# Remodelling a Minibinder Interface on a DUF86 Domain-Containing Protein

## The target surface and the starting interface

The surface covered here is a mostly helical face of a DUF86 domain-containing protein. Its middle is greasy, lined with isoleucine, leucine and methionine, with two phenylalanines to one side. Glutamate, glutamine and lysine side chains are scattered around that middle, and a loop near the end of the chain closes one edge. The binder is a 68-residue minibinder that lays a small sheet across this face. No laboratory test stands behind what follows: the structures and the effects on binding are all model predictions.

Target sequence: MKDDKVYLNHILESIKFIEQYIQDITFEDFTLSNQTQDAVIRRIEIIGEATKKISNSTRDAYPNIPWKLIAGMRDMLIQKKHKGTVLLCQ

Starting binder sequence: MKIKKIIEAGEMKLDNGKSLFLAIVEDEDGDEYPVLAPVAKGFLDQFDDDDELIKYIEDNRNNFVIIL

The predicted pose of the binder on its target:
Amino acid sequence: MKDDKVYLNHILESIKFIEQYIQDITFEDFTLSNQTQDAVIRRIEIIGEATKKISNSTRDAYPNIPWKLIAGMRDMLIQKKHKGTVLLCQ
Amino acid sequence: MKIKKIIEAGEMKLDNGKSLFLAIVEDEDGDEYPVLAPVAKGFLDQFDDDDELIKYIEDNRNNFVIIL
Repeated sequence: MKDDKVYLNHILESIKFIEQYIQDITFEDFTLSNQTQDAVIRRIEIIGEATKKISNSTRDAYPNIPWKLIAGMRDMLIQKKHKGTVLLCQ
Repeated sequence: MKIKKIIEAGEMKLDNGKSLFLAIVEDEDGDEYPVLAPVAKGFLDQFDDDDELIKYIEDNRNNFVIIL
């Protein structure tokens, strides 16, 4: 419970940062901006890590967040950064 | 790249009428890749099945970040 609130706050804050990063950006702008991509990816990693720490009941309270998908993406993003290829997409 | 199937796809819905589209896709060799794009909220509602989504991504590849 107490730990869930801390991790939930990190998740909600990171979602707000993602919102700010992309609010005035097009598909094309996003694909051309490594800085914006890196910022969004970092927030996904934070969300995915924190997701693994919160209870199922807390996740159930926010059904609009794709919890399993985000956790899986965080794991893949860490793996790809280890290989040094994250910024070579397309 | 040729996408064989969608492993999982979803939207992280935001308060500004937008979403972050998130997906894990599998290519014909069985390798999996994260896919990201800023999209309008409800982006996935326009696709009846995974094959329509796959075609859209392949036809609009420059609008999606696929992390290799």

In the starting model, the binder's strand 1 places Met12 and Leu14 over the target's Ile15, Ile18, Glu19, Ile22 and Ile70. Strand 2 crosses the centre, where Leu20, Leu22 and Ile24 meet Ile44, Leu69, Ile70, Met73 and Met76. Strand 3 carries Pro34, Leu36 and Pro38 from Lys80 and Met76 across to Phe27 and Phe30. Strand 4 adds Val65 and Ile67. Polar contacts sit at the margins: Lys18 hydrogen-bonds through its side chain to the target backbone at Ile22, Gln23 and Ile25, and Arg61 does the same at Gln90.

Each design below is compared with the working design, meaning the best one so far.

## Strand 3, from the methionines to the phenylalanines

The first design puts isoleucine in place of Leu36. The computed result is tighter binding to the target, and the change is carried forward. Leu36 packs on the target's Phe30, Ile41, Ile44 and Met73; Ile36 keeps only Phe30 and Ile41, while the binder's Leu20 gains Ile18. Both side chains are greasy and suit this patch, but the contacts do not explain why the isoleucine does better.

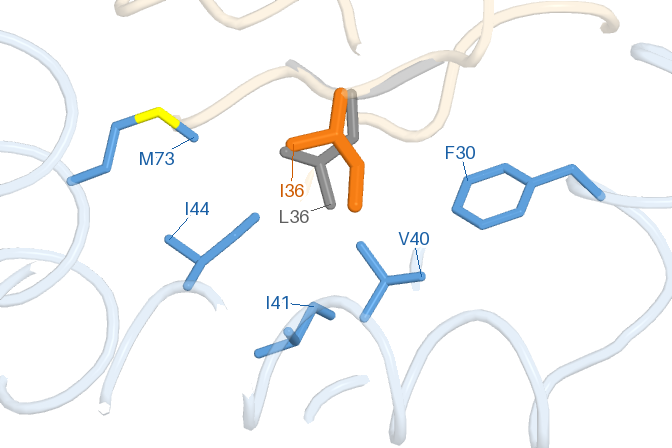
Close-up of isoleucine in place of Leu36, with the old side chain in gray, the new one in orange and the target's Phe30, Val40, Ile41, Ile44 and Met73 in blue. These views use one predicted model apiece and draw its polar contacts as dashes; the description keeps to bonds found in a majority of the models.

The second design has alanine in place of Pro38. Carrying it, the complex is predicted to be about as stable as the working design, which stays as it was. Pro38 packs on the target's Ile22, Phe27 and Phe30, and the smaller Ala38 gives up Phe27. Nearby, Lys18 now packs on Ile22 but loses its hydrogen bond to the backbone of Gln23. These small gains and losses may roughly cancel.

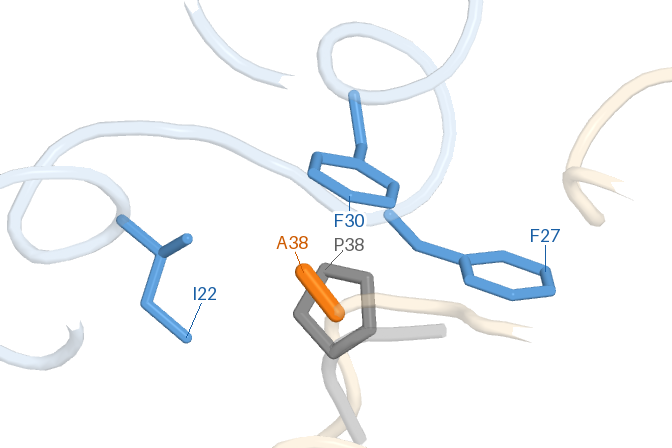
Close-up of alanine in place of Pro38, beside the target's Ile22, Phe27 and Phe30.

## Strand 1 and the charged edge

Next come three changes together: glutamine in place of Lys13, aspartate in place of Leu14 and tryptophan in place of Glu32. The set is predicted to hurt binding severely, and it is dropped. Leu14 packs on the target's Glu19 and Ile22, whereas Asp14 only grazes Glu19. Asp15 also loses its backbone hydrogen bond to Glu19, and Lys18 its bond to the backbone of Ile22. An acid beside Glu19 likely suits this spot poorly, though the three changes cannot be separated. Trp32 makes the same slight contacts with Met76 and Lys80 as Glu32 did.

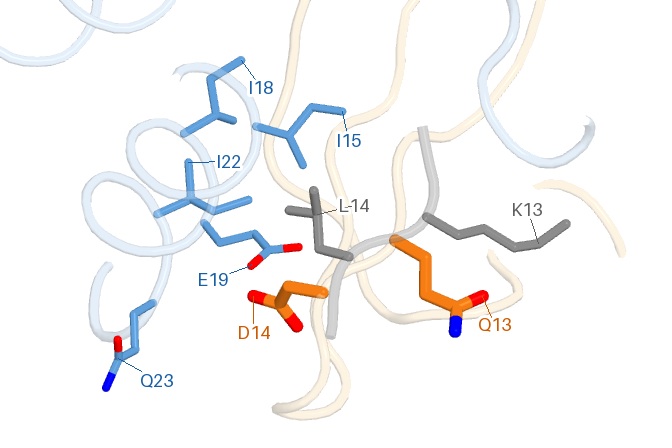
Close-up of aspartate in place of Leu14 and glutamine in place of Lys13, near the target's Ile15, Ile18, Glu19, Ile22 and Gln23.

The following design tries glutamine in place of Glu32 alone. With it introduced, the predicted affinity for the target holds steady, and the working design is unchanged. Glu32 sits at the edge of strand 3, lightly touching the target's Met76 and Lys80, and Gln32 does likewise. The negative charge therefore seems to contribute little here.

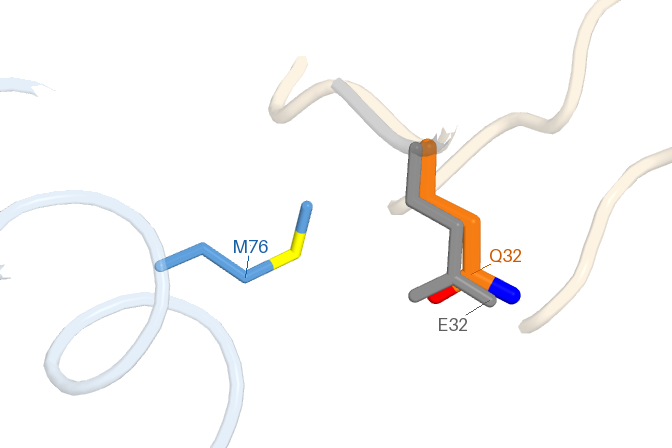
Close-up of glutamine in place of Glu32, beside the target's Met76.

Another triple follows: serine in place of Glu11, asparagine in place of Leu14 and valine in place of Leu68. In this variant, recognition of the target is predicted to be far poorer than in the working design, and none of the changes is kept. Asn14 still packs on the target's Glu19 but loses Ile22, and the same hydrogen bonds from Asp15 and Lys18 disappear as with Asp14. A polar side chain probably fits badly against Ile22. Ser11 touches Asn64 and Pro66 as lightly as Glu11 did, while Val68 keeps only a faint touch on Lys80, so its share of the loss is unknown.

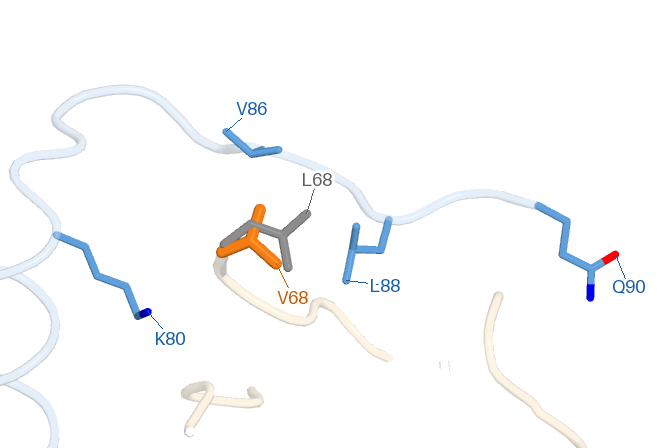
Close-up of valine in place of Leu68, near the target's Lys80, Val86, Leu88 and Gln90.

## The phenylalanine side and its neighbouring loop

This design combines leucine in place of Ala40 with threonine in place of Val65. Computed binding to the target is about unaltered, so neither change is adopted. Ala40 merely brushes the target's Phe27, and Leu40 packs on it. On strand 4, Val65 packs on Phe30, Thr31 and Gln37; Thr65 keeps only Gln37 but adds a hydrogen bond to it. The greasy contact gained at one position may offset that lost at the other.

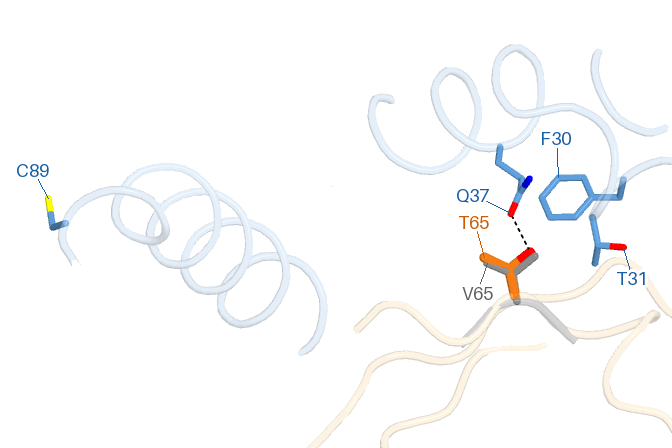
Close-up of threonine in place of Val65, beside the target's Phe30, Thr31, Gln37 and Cys89.

The next change is glutamine in place of Asn63, in the loop before strand 4. Carrying it, the complex is predicted to be about as stable as the working design, and Asn63 stays. Asn63 lightly touches the target's Glu28 and Thr31; the longer Gln63 reaches Phe27 as well, just as lightly. Extra length in a polar side chain appears to add little.

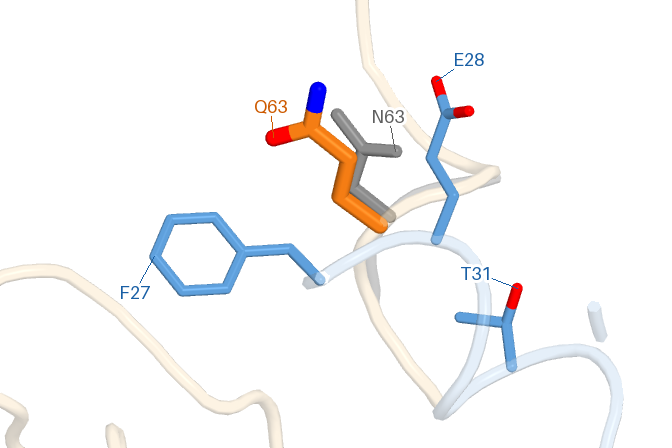
Close-up of glutamine in place of Asn63, near the target's Phe27, Glu28 and Thr31.

## The greasy centre

Here a single change, alanine in place of Met12, is examined. It is predicted to hurt binding badly, so the methionine remains. Met12 packs on the target's Ile15, Ile47 and Ile70, but Ala12 packs only on Pro66. The disturbance spreads: Leu20 loses Val40 and Ile44, and Ile36 loses Ile41, despite a new salt bridge between the binder's Asp15 and the target's Lys16. Alanine is probably too small to fill the space methionine occupies.

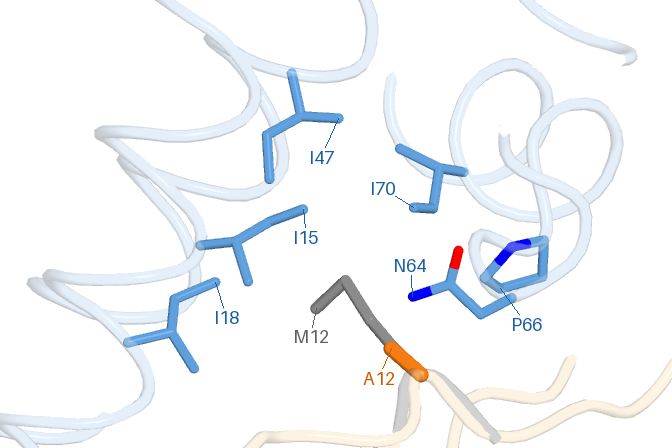
Close-up of alanine in place of Met12, beside the target's Ile15, Ile18, Ile47, Asn64, Pro66 and Ile70.

The next design carries valine in place of Asp15, lysine in place of Leu22 and aspartate in place of Glu32. With all three introduced, the predicted affinity for the target falls sharply, and they are discarded. Leu22 normally packs on the target's Leu69, Ile70 and Met73. The model does not settle on a reliable placement for the altered binder, so its new contacts cannot be read. A charged lysine among those greasy residues is a plausible cause, but the other two changes are not ruled out.

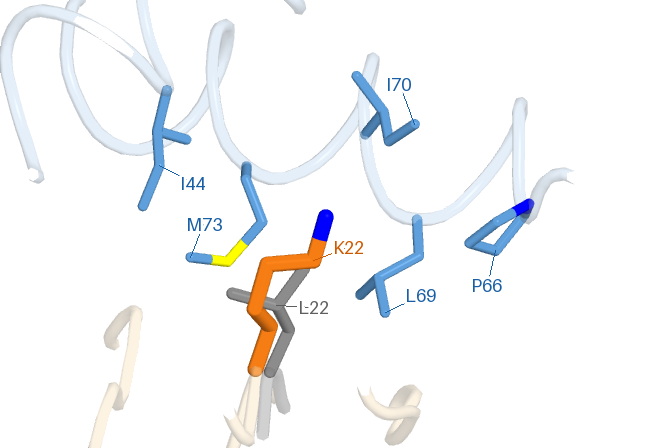
Close-up of lysine in place of Leu22, near the target's Ile44, Pro66, Leu69, Ile70 and Met73.

## Around Phe27 and the Glu19 helix end

Alanine in place of Pro38 now returns, paired with leucine in place of Asn63. In this variant, recognition of the target is predicted to improve on the working design, and both changes are carried forward. Ala38 keeps the target's Phe30 but not Ile22 or Phe27. Leu63 packs firmly on Glu28, where Asn63 made only slight contact, and Ala40 now packs on Phe27. Because the alanine alone made little difference, the gain probably depends on the larger, greasier leucine, either by itself or in combination.

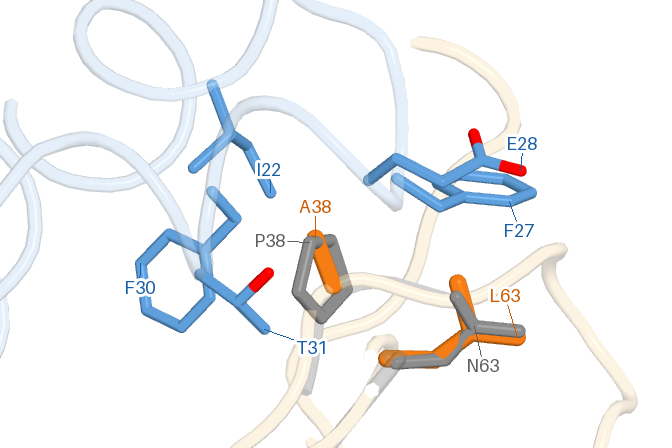
Close-up of alanine in place of Pro38 and leucine in place of Asn63, beside the target's Ile22, Phe27, Glu28, Phe30 and Thr31.

Three changes come next: arginine in place of Lys18, lysine in place of Glu32 and glutamate in place of Ala40. Computed binding to the target is weaker, and the working design stands. Arg18 keeps side-chain hydrogen bonds to the backbone of Ile22 and Ile25, but loses the one to Gln23 and the packing on Ile22 and Phe27. Lys32 loses a backbone hydrogen bond to Lys80. Glu40 no longer holds Phe27, and a charge is an unlikely match for that aromatic ring, though the drop cannot be pinned on it alone.

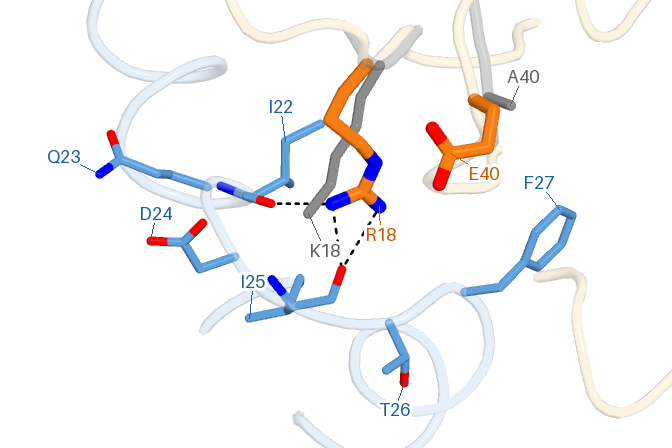
Close-up of arginine in place of Lys18 and glutamate in place of Ala40, near the target's Ile22, Gln23, Asp24, Ile25, Thr26 and Phe27.

The following design joins serine in place of Asn16, arginine in place of Lys18 and histidine in place of Tyr33. Carrying them, the complex is predicted to be more stable than the working design, and all three are carried forward. Asn16 reaches the backbone of the target's Glu19 through its side chain. Ser16 instead bonds to Glu19 through both its backbone and its side chain, and packs on it. Arg18 holds the backbone of Ile22 and Ile25 and packs on Gln23 and Phe27. His33 touches Met76 and Lys80 as faintly as Tyr33 did. The closer polar fit at Glu19 may help, but the three effects are not separated.

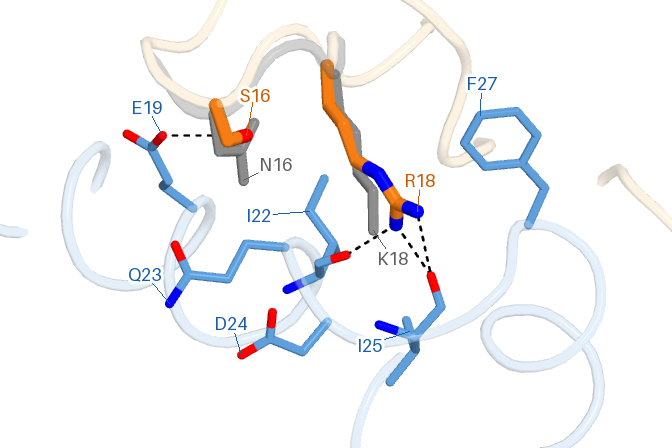
Close-up of arginine in place of Lys18 and serine in place of Asn16, beside the target's Glu19, Ile22, Gln23, Asp24, Ile25 and Phe27.

## The Lys80 end and the rim

At the start of strand 3, this design has leucine in place of Pro34. The change is predicted to hurt binding severely, and the proline is retained. Pro34 packs on the target's Met76, Leu77 and Lys80. Leu34 keeps the first two and adds Met73, but loses Lys80; Glu32 also lets go of Met76, and Ile67 of Leu77. Leucine is greasy too, so greasiness alone does not satisfy this position. The lost contacts fit the direction of the result but do not fully explain its size.

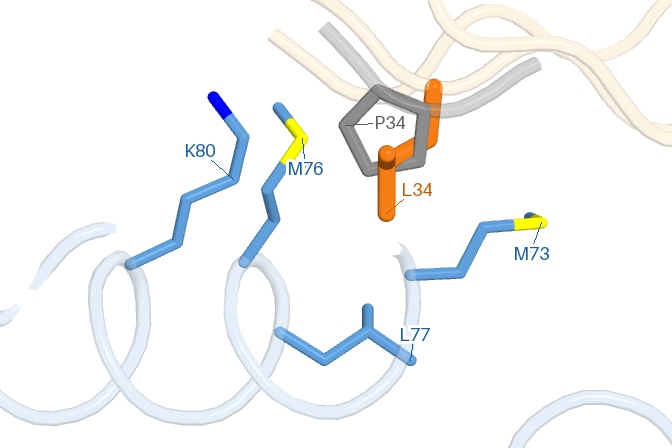
Close-up of leucine in place of Pro34, near the target's Met73, Met76, Leu77 and Lys80.

Asparagine in place of Leu68 comes next, at the binder's last residue. With it introduced, the predicted affinity for the target holds about steady, and Leu68 stays. Leu68 only grazes the target's Lys80, and Asn68 grazes Lys80 and Thr85. With so little contact on either side, polarity probably matters little here.

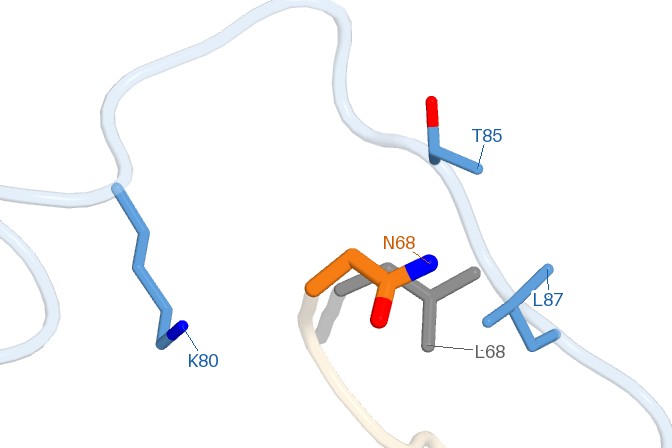
Close-up of asparagine in place of Leu68, beside the target's Lys80, Thr85 and Leu87.

The next design places glutamine in place of Glu8, on strand 1. In this variant, recognition of the target is predicted to be about equal to that of the working design, which is kept. Glu8 packs on the target's Leu69, and so does Gln8, a side chain of similar size. The negative charge seems unnecessary for that contact.

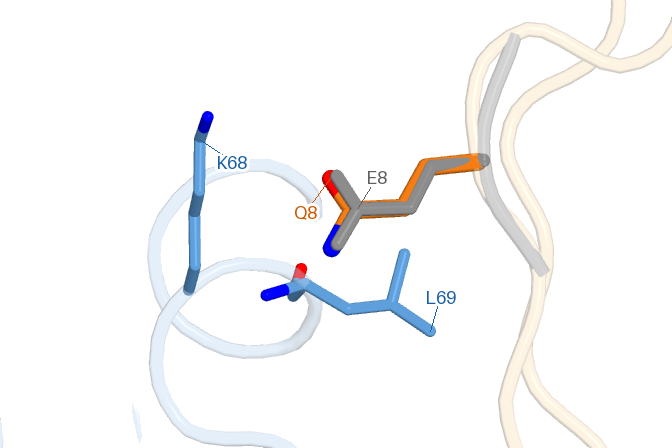
Close-up of glutamine in place of Glu8, near the target's Lys68 and Leu69.

## Across the sheet, from strand 1 to the tail

Isoleucine in place of Met12, phenylalanine in place of Leu14 and lysine in place of Glu32 are made together. Computed binding to the target is tighter, and all three are carried forward. Ile12 shifts from the target's Ile15, Ile18 and Ile70 to Pro66. Phe14 keeps Glu19 and Ile22 and adds Ile15 and Ile18, so it takes over part of what Met12 covered. Lys32 still packs on Met76 but loses its backbone hydrogen bond to Lys80, and Asp15 loses its own to Glu19. The larger aromatic surface of Phe14 is a likely contributor, although no design tests it alone.

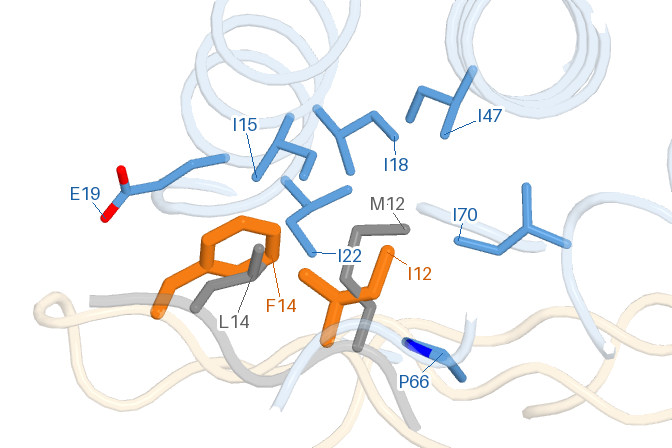
Close-up of phenylalanine in place of Leu14 and isoleucine in place of Met12, beside the target's Ile15, Ile18, Glu19, Ile22, Ile47, Pro66 and Ile70.

This design pairs glutamate in place of Ser19 with tyrosine in place of Arg61. Carrying them, the complex is predicted to be far less stable than the working design, and both are dropped. Glu19 of the binder brushes the target's Ile22 no more than Ser19 did. Tyr61 packs on Leu88, where Arg61 had lightly touched Gln90. Elsewhere, Arg18 loses its packing on Gln23 and Phe27, and Leu20 loses Ile44, while Ile12 and Ile36 gain contacts. These mixed shifts do not explain so large a loss.

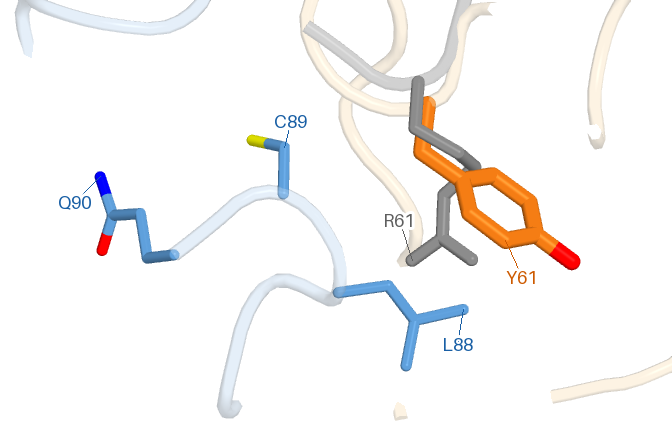
Close-up of tyrosine in place of Arg61, near the target's Leu88, Cys89 and Gln90.

Two aromatic changes follow: tyrosine in place of Glu8 and tryptophan in place of Ala37. Together they are predicted to hurt binding severely, and neither is kept. Tyr8 packs on the target's Leu69, as Glu8 did. Trp37 packs on Phe27 and hydrogen-bonds to its backbone, where Ala37 had only skimmed Phe30. Yet Arg18 loses Gln23, Leu22 loses Ile44, and Asn62 loses its hydrogen bond to Glu28. The added bulk may disturb these neighbours, but the pair leaves the responsible change uncertain.

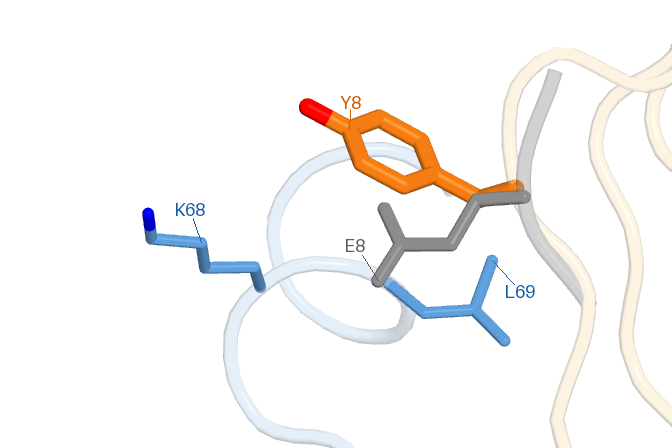
Close-up of tyrosine in place of Glu8, beside the target's Lys68 and Leu69.

Phenylalanine in place of Leu68 is the last design. With it introduced, the predicted affinity for the target holds about steady, and the leucine stays. Leu68 makes slight contact with the target's Lys80, Thr85 and Leu87, while Phe68 packs on Gln90. A larger aromatic side chain finds a new contact, but apparently not one that matters much.

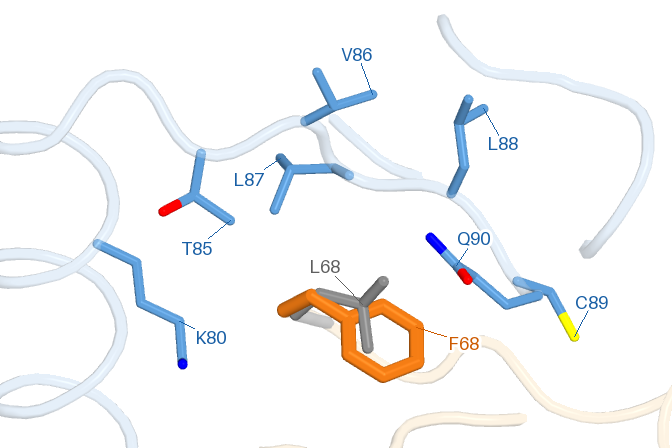
Close-up of phenylalanine in place of Leu68, near the target's Lys80, Thr85, Val86, Leu87, Leu88, Cys89 and Gln90.

The overall best is therefore the design that brought in Ile12, Phe14 and Lys32, on top of Ser16, Arg18, His33, Ile36, Ala38 and Leu63. It is predicted to bind far better than the starting binder.

Final binder sequence: MKIKKIIEAGEIKFDSGRSLFLAIVEDEDGDKHPVIAAVAKGFLDQFDDDDELIKYIEDNRNLFVIIL

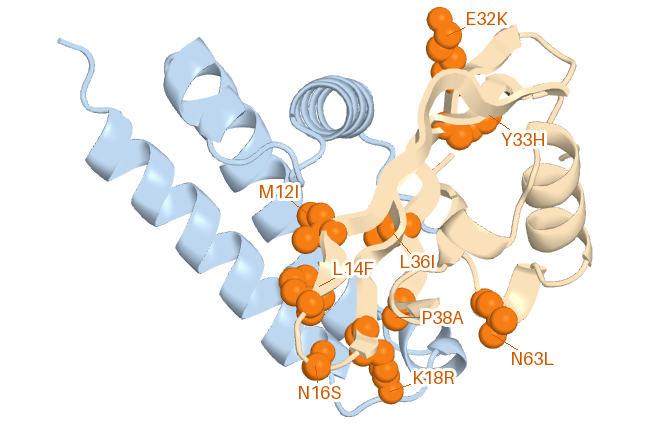
The whole final complex, with the target in pale blue, the binder in pale orange and the side chains that differ from the start as orange spheres.

## What this target wants from a binder

The predictions favor a greasy sheet over the target's greasy centre. At position 14, a large greasy side chain suits Ile15, Ile18 and Ile22: leucine serves and phenylalanine appears in a better combination, while aspartate and asparagine appear only in much weaker ones. Position 12 needs bulk; methionine and isoleucine both occur in good designs, and alanine alone is costly. Leu22 is best left greasy, though the evidence against lysine comes from a triple change. Leu20, Ile24 and Ile67 were never altered, but their contacts follow the same pattern.

On strand 3, isoleucine is favored over leucine at position 36, and proline over leucine at position 34. Position 38 accepts proline or alanine. Near Phe27 and Glu28, leucine at position 63 looks useful alongside Ala38, whereas asparagine and glutamine there are about equal. Alanine or leucine is tolerated at position 40; glutamate is suspect, as is tryptophan at position 37, each judged only in company.

Polar side chains belong at the margins. Lysine or arginine at position 18 can hold the target backbone at Ile22 and Ile25, and serine at position 16 can bond to Glu19. Position 8 accepts glutamate or glutamine, and position 32 accepts glutamate, glutamine or, in the best combination, lysine. Arg61 is safer kept, with the doubt that its replacement was tested only beside another change. At position 68, leucine, asparagine and phenylalanine are nearly interchangeable, so effort is better spent on the centre than on the tail.